The target is a protein from the Bacillus cereus group annotated as an alkaline phosphatase, and the sequence used may be a single domain of it. The binding site is largely helical, with hydrophobic and aromatic side chains lying beside acidic ones and polar loops at its edges. The binder is an antibody Fv.

Target sequence: MTKQTERMLNRCKSIYLFIRNKGDVTTKELQEEYNVCQRTIQRDLRILQHNGLVFYDNCGNWKITDRKVKVA

Starting design: VH: QVQLVESGGGVVQPGRSLRLSCAASGFIFSLYRMHWVRQAPGKGLEWVALILLQSSKQYYADSVKGRFTISRDNSKNTVYLQVNTLRAEDTALYYCARVLMSRRRGDQNSMDYWGQGTLVTVSS VL: QSVLTQPPSVSAAPGQMVTISCSGSSSLFGKNPFSWYQHLPGTAPKLLIYDYGKKPSGIPDRFSGSKSGTSVTLGITGLQTGDEADYYCGTLDKSRRRFVFGGGTKLTVL

This is the structural model for those sequences.
């Protein structure tokens, strides 16, 4: 696994845990927190979404799904 | 229970360096922004530095910019402040503080838990 | 030279009420939530008030926060001798990317 891929996966894990603990967050809030451009954060969110971990609501917020996930 | 314990202070000569540490427990450390704040004798609180999640960004007061470095090691639940080129005016009690986590679009910078501080004395 | 101005001291008798003001430039008050901290000498500072007058768990109802224009106010009712401390307002100055504290207010309970 490349260092680039490892950093992306660690950031995705952090984003999921952050949404789970904080609740509703916007894409803008995540860009600020992780200091990445919109394209990067949207790619991370698409990965989480395709894995059924997060969803985008009709009010502009990212939320966790009801899927139970073990986080190591 | 949330705990923050600072260490690494001491008496040093001007121009020298110290590394301050803040060991965290009782919460998921990696999900919280962390501050350093100091108080010089007879003075008020002065904000020093802030670090965001995953060490993604660091911010510094103008008085310390270029001399101090904030860092974190999430595997050790620890935030650090490297204090270089120390001056007499850096003499202070140094606190670390956790940023509260607001459940909604709210405050992202208020400091809900603080340590007891570690004293740095810069004396010739 | 704090950009947030607080009175240097206030005093009142036990059981009375005080307010502590914190004012500054309009640029600090538009988007930046304010917080209030109690600092008893020899102890860690303690968060009393954050965002929109909210209180962390364990802060008594006699502490309150409000805002108006370019000023925020900490209110303390039913003063107790244990309230004698330094009080600081604080906020993130997003335009300068830094946190700022007020100069502090010493509360004396007579």
């Amino acid at each position: 696994m490349t260092k680039q891929t490892e950093r992306m996966l660690n950031r995705c894990k952090s984003i999921y845990l952050f949404i789970r603990n904080k609740g509703d967050v916007t894409t803008k809030e995540l860009q600020e927190e992780y200091n990445v451009c919109q394209r990067t954060i949207q790619r991370d969110l698409r990965i989480l979404q395709h894995n059924g971990l997060v969803f985008y609501d009709n009010c502009g917020n990212w939320k966790i799904t009801d899927r139970k996930v073990k986080v190591a | 229970q949330v705990q923050l314990v600072e260490s690494g202070g001491g008496v040093v000569q001007p121009g020298r360096s110290l590394r301050l540490s803040c060991a965290a427990s009782g919460f998921i450390f990696s999900l919280y922004r962390m501050h350093w704040v100091r108080q010089a004798p007879g003075k008020g609180l002065e904000w020093v530095a802030l670090i965001l999640l995953q060490s993604s960004k660091q911010y510094y007061a103008d008085s310390v910019k270029g001399r101090f470095t904030i860092s974190r090691d999430n595997s050790k639940n620890t935030v650090y402040l490297q204090v270089n080129t120390l001056r007499a005016e850096d003499t202070a009690l140094y606190y670390c503080a956790r940023v509260l986590m607001s459940r909604r679009r709210g405050d992202q910078n208020s400091m809900d838990y603080w340590g007891q501080g570690t004293l740095v004395t810069v004396s010739s | 030279q704090s950009v947030l101005t607080q009175p240097p001291s206030v005093s009142a008798a036990p059981g009375q009420m005080v307010t502590i003001s914190c004012s500054g430039s309009s640029s600090l008050f538009g988007k930046n939530p304010f917080s209030w901290y109690q600092h008893l000498p020899g102890t860690a500072p303690k968060l009393l008030i954050y965002d929109y007058g909210k209180k962390p768990s364990g802060i008594p109802d006699r502490f309150s926060g409000s805002k108006s224009g370019t000023s925020v106010t900490l209110g303390i009712t039913g003063l107790q001798t244990g309230d004698e401390a330094d009080y600081y307002c604080g906020t993130l100055d997003k335009s300068r990317r830094r946190f700022v504290f007020g100069g502090g207010t010493k509360l004396t309970v007579l």

Numbering is sequential along each chain rather than following an antibody scheme. Binder residues are marked heavy or light, and all others belong to the target. Every structure and change in binding described here is computed, and none is measured.

## Candidate 1

Three substitutions are combined: heavy Leu52 to Phe, Ser56 to Asn and Ser102 to Lys. The old residues respectively pack against Glu33, touch Glu33 through Asn35, and hydrogen-bond through the backbone to Lys22. Following these changes, the binder is predicted to bind more tightly, and all are carried forward. Heavy Asn56 hydrogen-bonds to the Tyr34 backbone and keeps the bond to Asn35, heavy Phe52 grazes Glu32 and Glu33, and heavy Lys102 retains the backbone bond. The amide may suit this polar edge, but the credit cannot be divided.

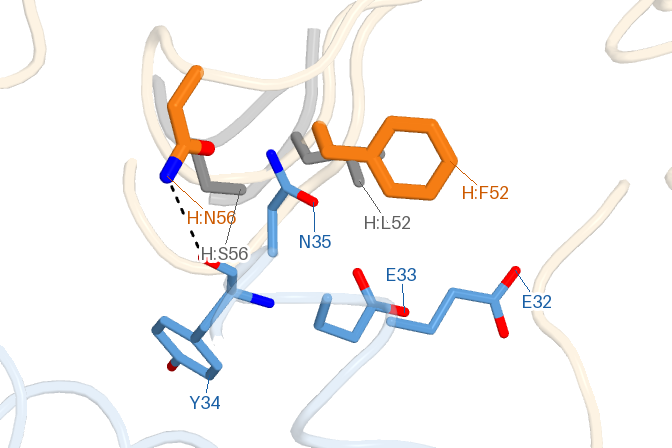
Heavy Ser56 to Asn and Leu52 to Phe beside Glu32, Glu33, Tyr34 and Asn35, with old side chains gray, new ones orange and target residues blue. Here and below, any dashes link polar atoms that lie close in one sampled model; the text follows the consensus of the predictions, so the two can differ.

## Candidate 2

Light Arg97 to Lys replaces a residue with no stable target contact. When it is introduced into the running best, predicted binding holds about steady, and it is not adopted. Lysine also makes no stable contact, which probably explains the indifference.

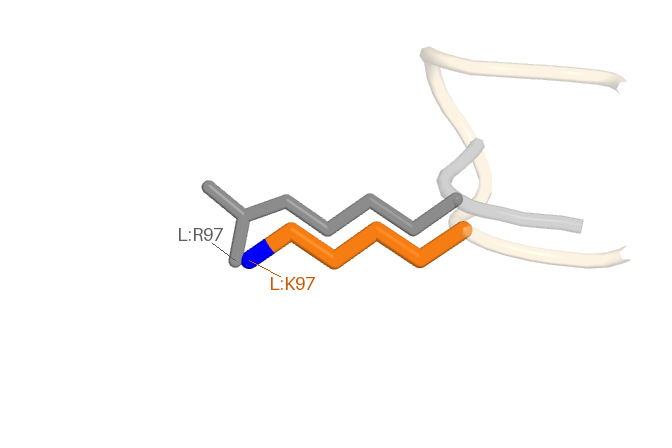
Light Arg97 to Lys, with no target residue near enough to draw.

## Candidate 3

The substitutions are heavy Ile28 to Leu, Leu53 to Val and Asn56 to Thr. The first position grazes Asn21, the second packs against Phe18, Glu33 and Tyr34, and the third bonds to Tyr34 and Asn35. Modelled binding suffers greatly, so the set is dropped. Valine no longer reaches Phe18 and threonine loses the Tyr34 bond, either of which could contribute.

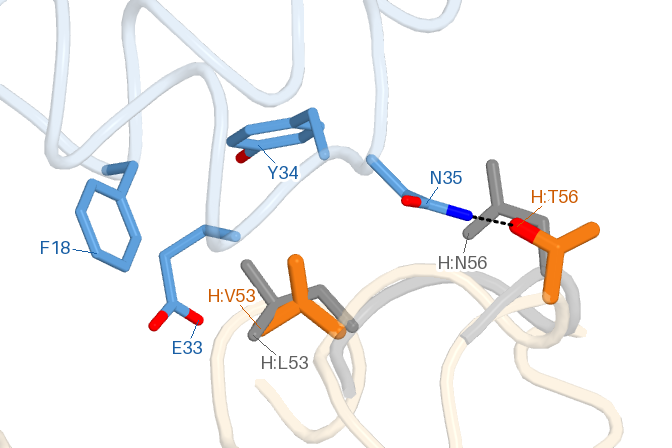
Heavy Leu53 to Val and Asn56 to Thr beside Phe18, Glu33, Tyr34 and Asn35.

## Candidate 4

This candidate carries heavy Leu31 to Pro, Arg33 to Tyr and Asp107 to Leu. The leucine packs against Leu17, Phe18 and Asn21, the arginine forms salt bridges with Glu32 and Glu33, and the aspartate lies near the like-charged Glu32. The predicted result is a loss, and none is kept. Tyrosine contacts Phe18 and Glu33 but cannot form salt bridges, proline misses Asn21, and the pose shifts, breaking the bonds of heavy Asn56. These costs seem to outweigh any relief of repulsion.

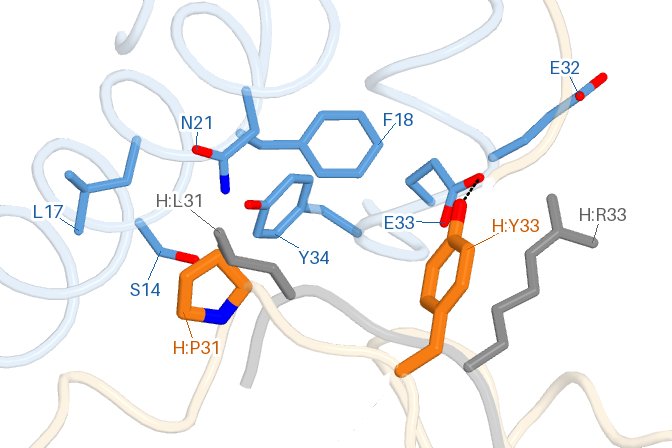
Heavy Leu31 to Pro and Arg33 to Tyr near Leu17, Phe18, Asn21, Glu32 and Glu33.

## Candidate 5

Heavy Arg103 to Gln alters a residue that only brushes Asn21 and Lys22. Following this substitution, the binder is expected to bind less tightly, so arginine stays. Glutamine makes no lasting contact, and heavy Arg105 stops packing against Asn61. An indirect effect on the loop is possible, but the contacts explain little.

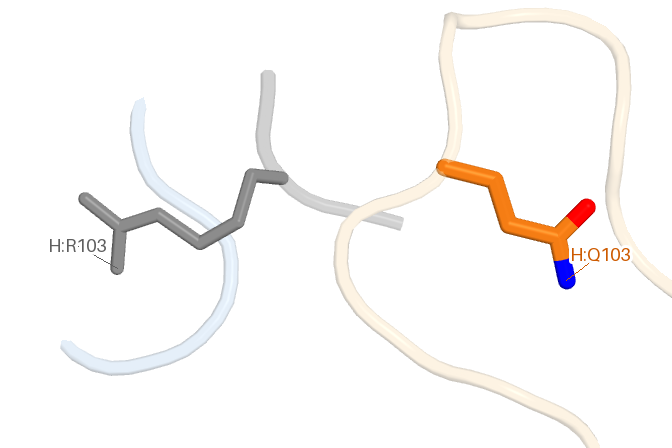
Heavy Arg103 to Gln, with the old binder laid onto the new pose and no target residue near enough to draw.

## Candidate 6

Here the substitutions are heavy Gln54 to Ala, Asn56 to Ser, Lys57 to Asn and Arg105 to Gly. The first three positions contact Glu32, Tyr34 and Asn35 between them, while the arginine reaches Asp24, Thr26, Cys59 and Asn61. When they enter the running best, predicted binding declines, and they are discarded. The bonds to the Glu32 and Tyr34 backbones disappear, alanine loses Tyr34, and glycine merely grazes Glu29. The shorter residues probably cover too little of the site.

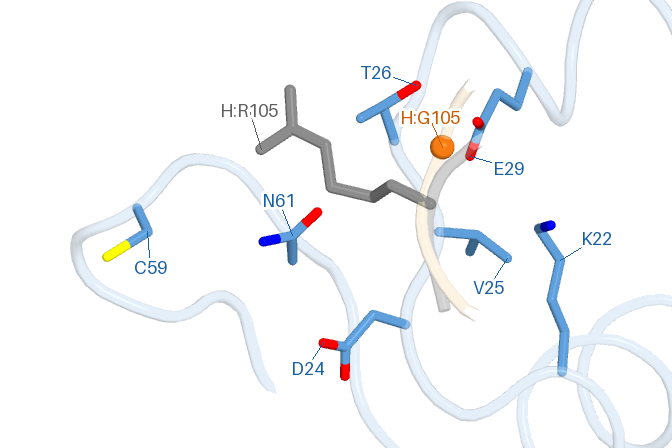
Heavy Arg105 to Gly near Asp24, Thr26, Glu29, Cys59 and Asn61.

## Candidate 7

Heavy Leu31 to Arg replaces the side chain resting on Leu17, Phe18 and Asn21. Computed binding suffers severely, and the substitution is rejected. No reliable pose emerges. The likely cause is a long, charged side chain forced against a largely hydrophobic patch.

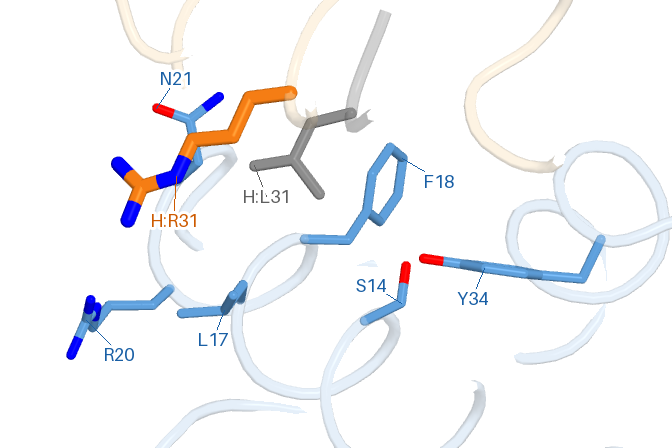
Heavy Leu31 to Arg near Leu17, Phe18, Arg20 and Asn21.

## Candidate 8

Heavy Leu53 to Arg changes the residue packed against Phe18, Glu33 and Tyr34. The prediction is a large loss, so leucine remains. Again the complex cannot be modelled with confidence. Despite the nearby glutamate, the two aromatic rings appear to call for a nonpolar partner.

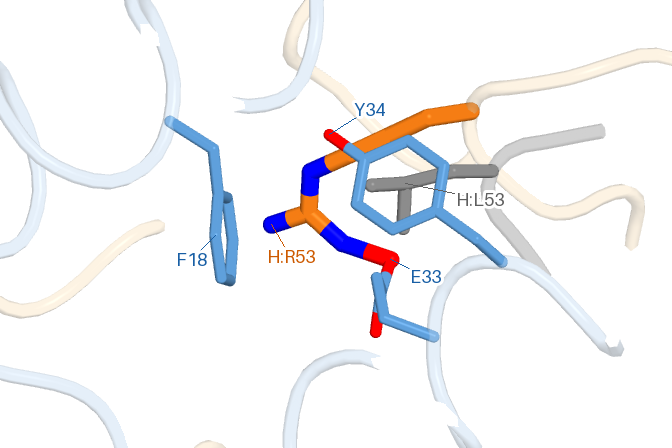
Heavy Leu53 to Arg beside Phe18, Glu33 and Tyr34.

## Candidate 9

Heavy Ser30 to Arg, Lys57 to Ser and Met101 to Leu accompany light Arg97 to Lys. The heavy lysine contacts Glu32 and Asn35, the methionine packs against Phe18, Asn21 and Lys22, and the other two lack stable contacts. Following these substitutions, the binder is predicted to bind more tightly, and all four join the running best. Heavy Arg30 brushes Ser14, Leu17 and Ala72, heavy Ser57 keeps Asn35, and heavy Leu101 keeps Phe18. Heavy Phe52 now packs against Glu32, and heavy Leu53 gains a backbone bond to Glu33. Closer seating may explain the gain, though no substitution can claim it alone.

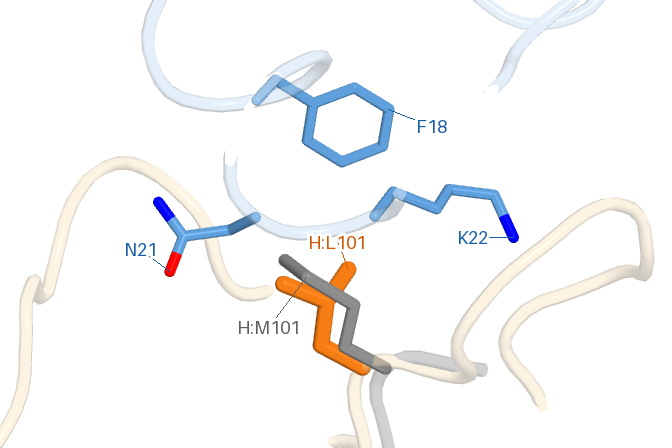
Heavy Met101 to Leu beside Phe18, Asn21 and Lys22.

## Candidate 10

The set comprises heavy Asn56 to Leu, Ser57 to Thr, Leu101 to Met and Gly106 to Asn. The old residues contact, in order, Tyr34 and Asn35, Asn35 alone, Phe18, and Lys22. When these changes are introduced, predicted binding declines sharply, and they are set aside. No dependable pose is obtained. Methionine was tolerated earlier, so suspicion falls more on the others, including a leucine whose side chain cannot hydrogen-bond.

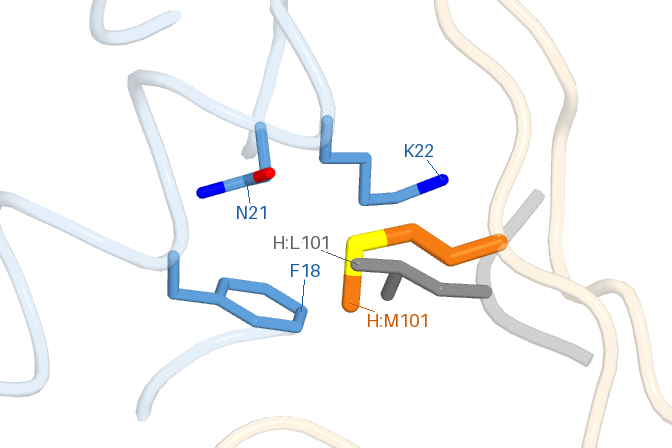
Heavy Leu101 to Met beside Phe18, Asn21 and Lys22.

## Candidate 11

The substitutions are heavy Gln54 to Met, Ser57 to Lys, Lys102 to Gln and Gly106 to Tyr. The first two positions pack against Tyr34 and Asn35 respectively, and the others bond through their backbones to Lys22. Modelled binding suffers badly, and the running best stands. Heavy Lys57 gains a salt bridge to Glu32, but heavy Arg33 loses its own, and both of those bonds to Lys22 vanish. Tyrosine in place of glycine may distort the loop.

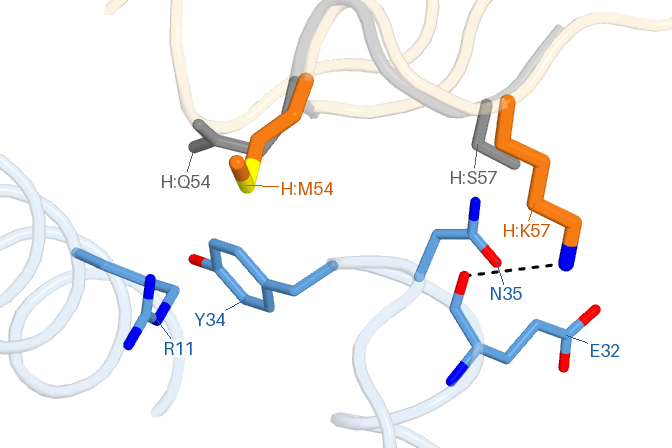
Heavy Ser57 to Lys and Gln54 to Met near Glu32, Tyr34 and Asn35.

## Candidate 12

Heavy Leu31 to Ile exchanges isomers at the position facing Leu17, Phe18 and Asn21. The predicted outcome is a gain, and isoleucine is carried forward. It touches the same residues, while heavy Arg30 gains a bond to the Asn10 backbone and heavy Leu101 reaches Asn21, although heavy Gly106 releases Lys22. Branching nearer the backbone may fit the patch better while preserving its hydrophobic cover.

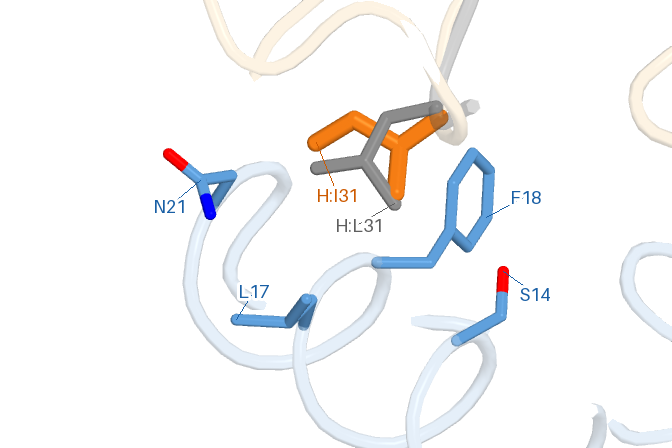
Heavy Leu31 to Ile beside Ser14, Leu17, Phe18 and Asn21.

## Candidate 13

This candidate combines heavy Phe52 to Tyr, Asn56 to Asp and Leu101 to Tyr. These positions face Glu32 and Glu33, Tyr34 and Asn35, and Phe18, Asn21 and Lys22, respectively. Following the changes, the binder is expected to bind far less tightly, so none is retained. The pose shifts, aspartate only grazes Asn35, and light Lys94 loses its salt bridge to Glu32. Aspartate cannot donate a side-chain hydrogen bond to a backbone carbonyl, and heavy Tyr101 may be too bulky.

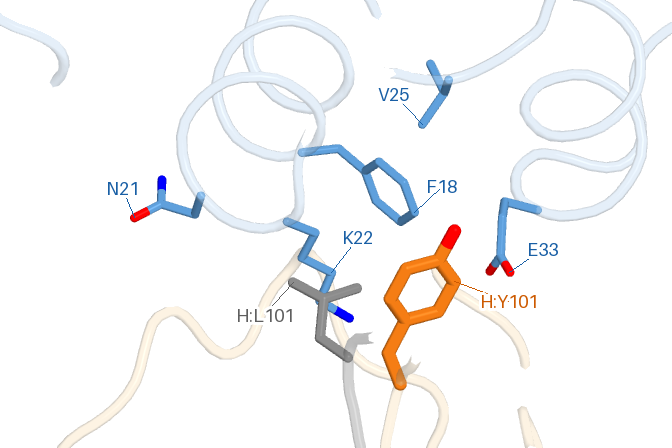
Heavy Leu101 to Tyr near Phe18, Asn21 and Lys22.

## Candidate 14

Heavy Ile28 to Lys, Ser57 to Arg and Gly106 to Arg all add positive charge. The old residues respectively brush Leu17 and Asn21, pack against Asn35, and bond to Glu29. When the three are introduced, predicted binding declines steeply, and they are dropped. Heavy Arg106 forms a salt bridge with Glu29, but heavy Lys28 approaches the like-charged Arg20. Heavy Arg57 bonds to the Glu32 backbone, while heavy Arg33 loses its bridge to that residue. The new charges may displace better-placed contacts.

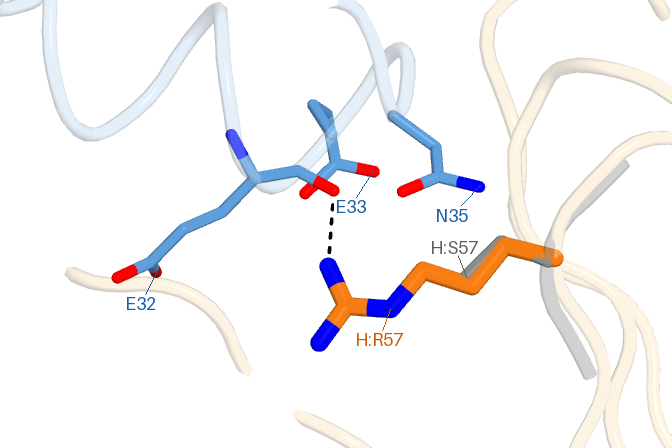
Heavy Ser57 to Arg near Glu32, Glu33 and Asn35.

## Candidate 15

The substitutions are heavy Phe52 to Arg, Leu53 to Asn, Lys102 to Asp and Arg105 to Asn. The first two positions together cover Phe18 and Glu32 through Tyr34, the third bonds to Lys22, and the fourth contacts Thr26 and Asn61. Computed binding suffers greatly, and the set is rejected. No trustworthy pose results. Loss of hydrophobic packing at heavy position 53 is a plausible cause, consistent with candidate 8, but is not isolated here.

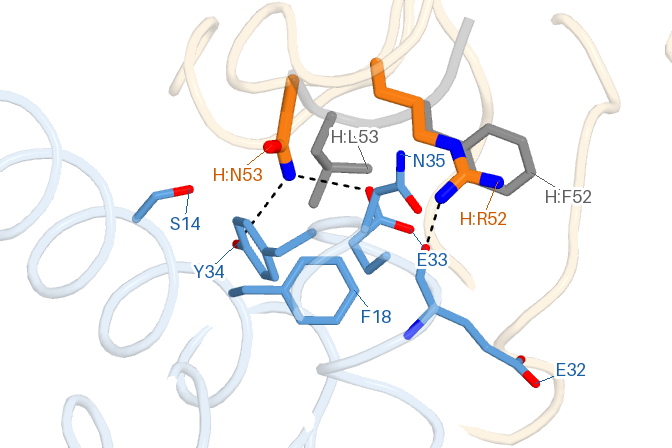
Heavy Leu53 to Asn and Phe52 to Arg near Phe18, Glu32, Glu33 and Tyr34.

## What the predictions favor

Candidate 12 is the best design overall, with a confidently modelled interface and far better predicted binding than the start. It carries heavy Arg30, Ile31, Phe52, Asn56, Ser57, Leu101 and Lys102, together with light Lys97.

Final design: VH: QVQLVESGGGVVQPGRSLRLSCAASGFIFRIYRMHWVRQAPGKGLEWVALIFLQSNSQYYADSVKGRFTISRDNSKNTVYLQVNTLRAEDTALYYCARVLLKRRRGDQNSMDYWGQGTLVTVSS VL: QSVLTQPPSVSAAPGQMVTISCSGSSSLFGKNPFSWYQHLPGTAPKLLIYDYGKKPSGIPDRFSGSKSGTSVTLGITGLQTGDEADYYCGTLDKSRKRFVFGGGTKLTVL

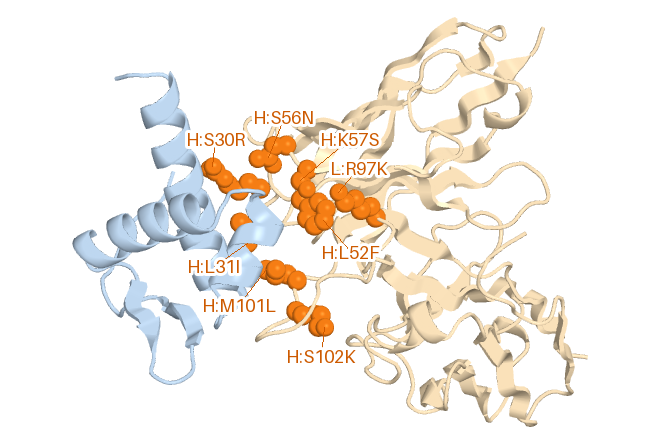
The final complex, with the target pale blue, the binder pale orange and side chains that differ from the start shown as orange spheres.

The predictions favor medium-sized aliphatic side chains around Phe18, supplied by heavy Ile31, Leu53 and Leu101. Beside this patch, heavy Arg33 and light Lys94 meet the glutamates with positive charge, and heavy Phe52 packs against them. The polar edges appear to suit an amide at heavy 56 for Tyr34 and Asn35, backbone bonds from heavy 102 and 104 to Lys22, and a long arginine at heavy 105 for Asn61.

The clearest changes to avoid are arginine at heavy 31 or 53 and glutamine in place of heavy Arg103, each tested alone. Combined substitutions also caution against replacing heavy Asn56 or Gly106, and against new salt bridges that come at the expense of existing contacts.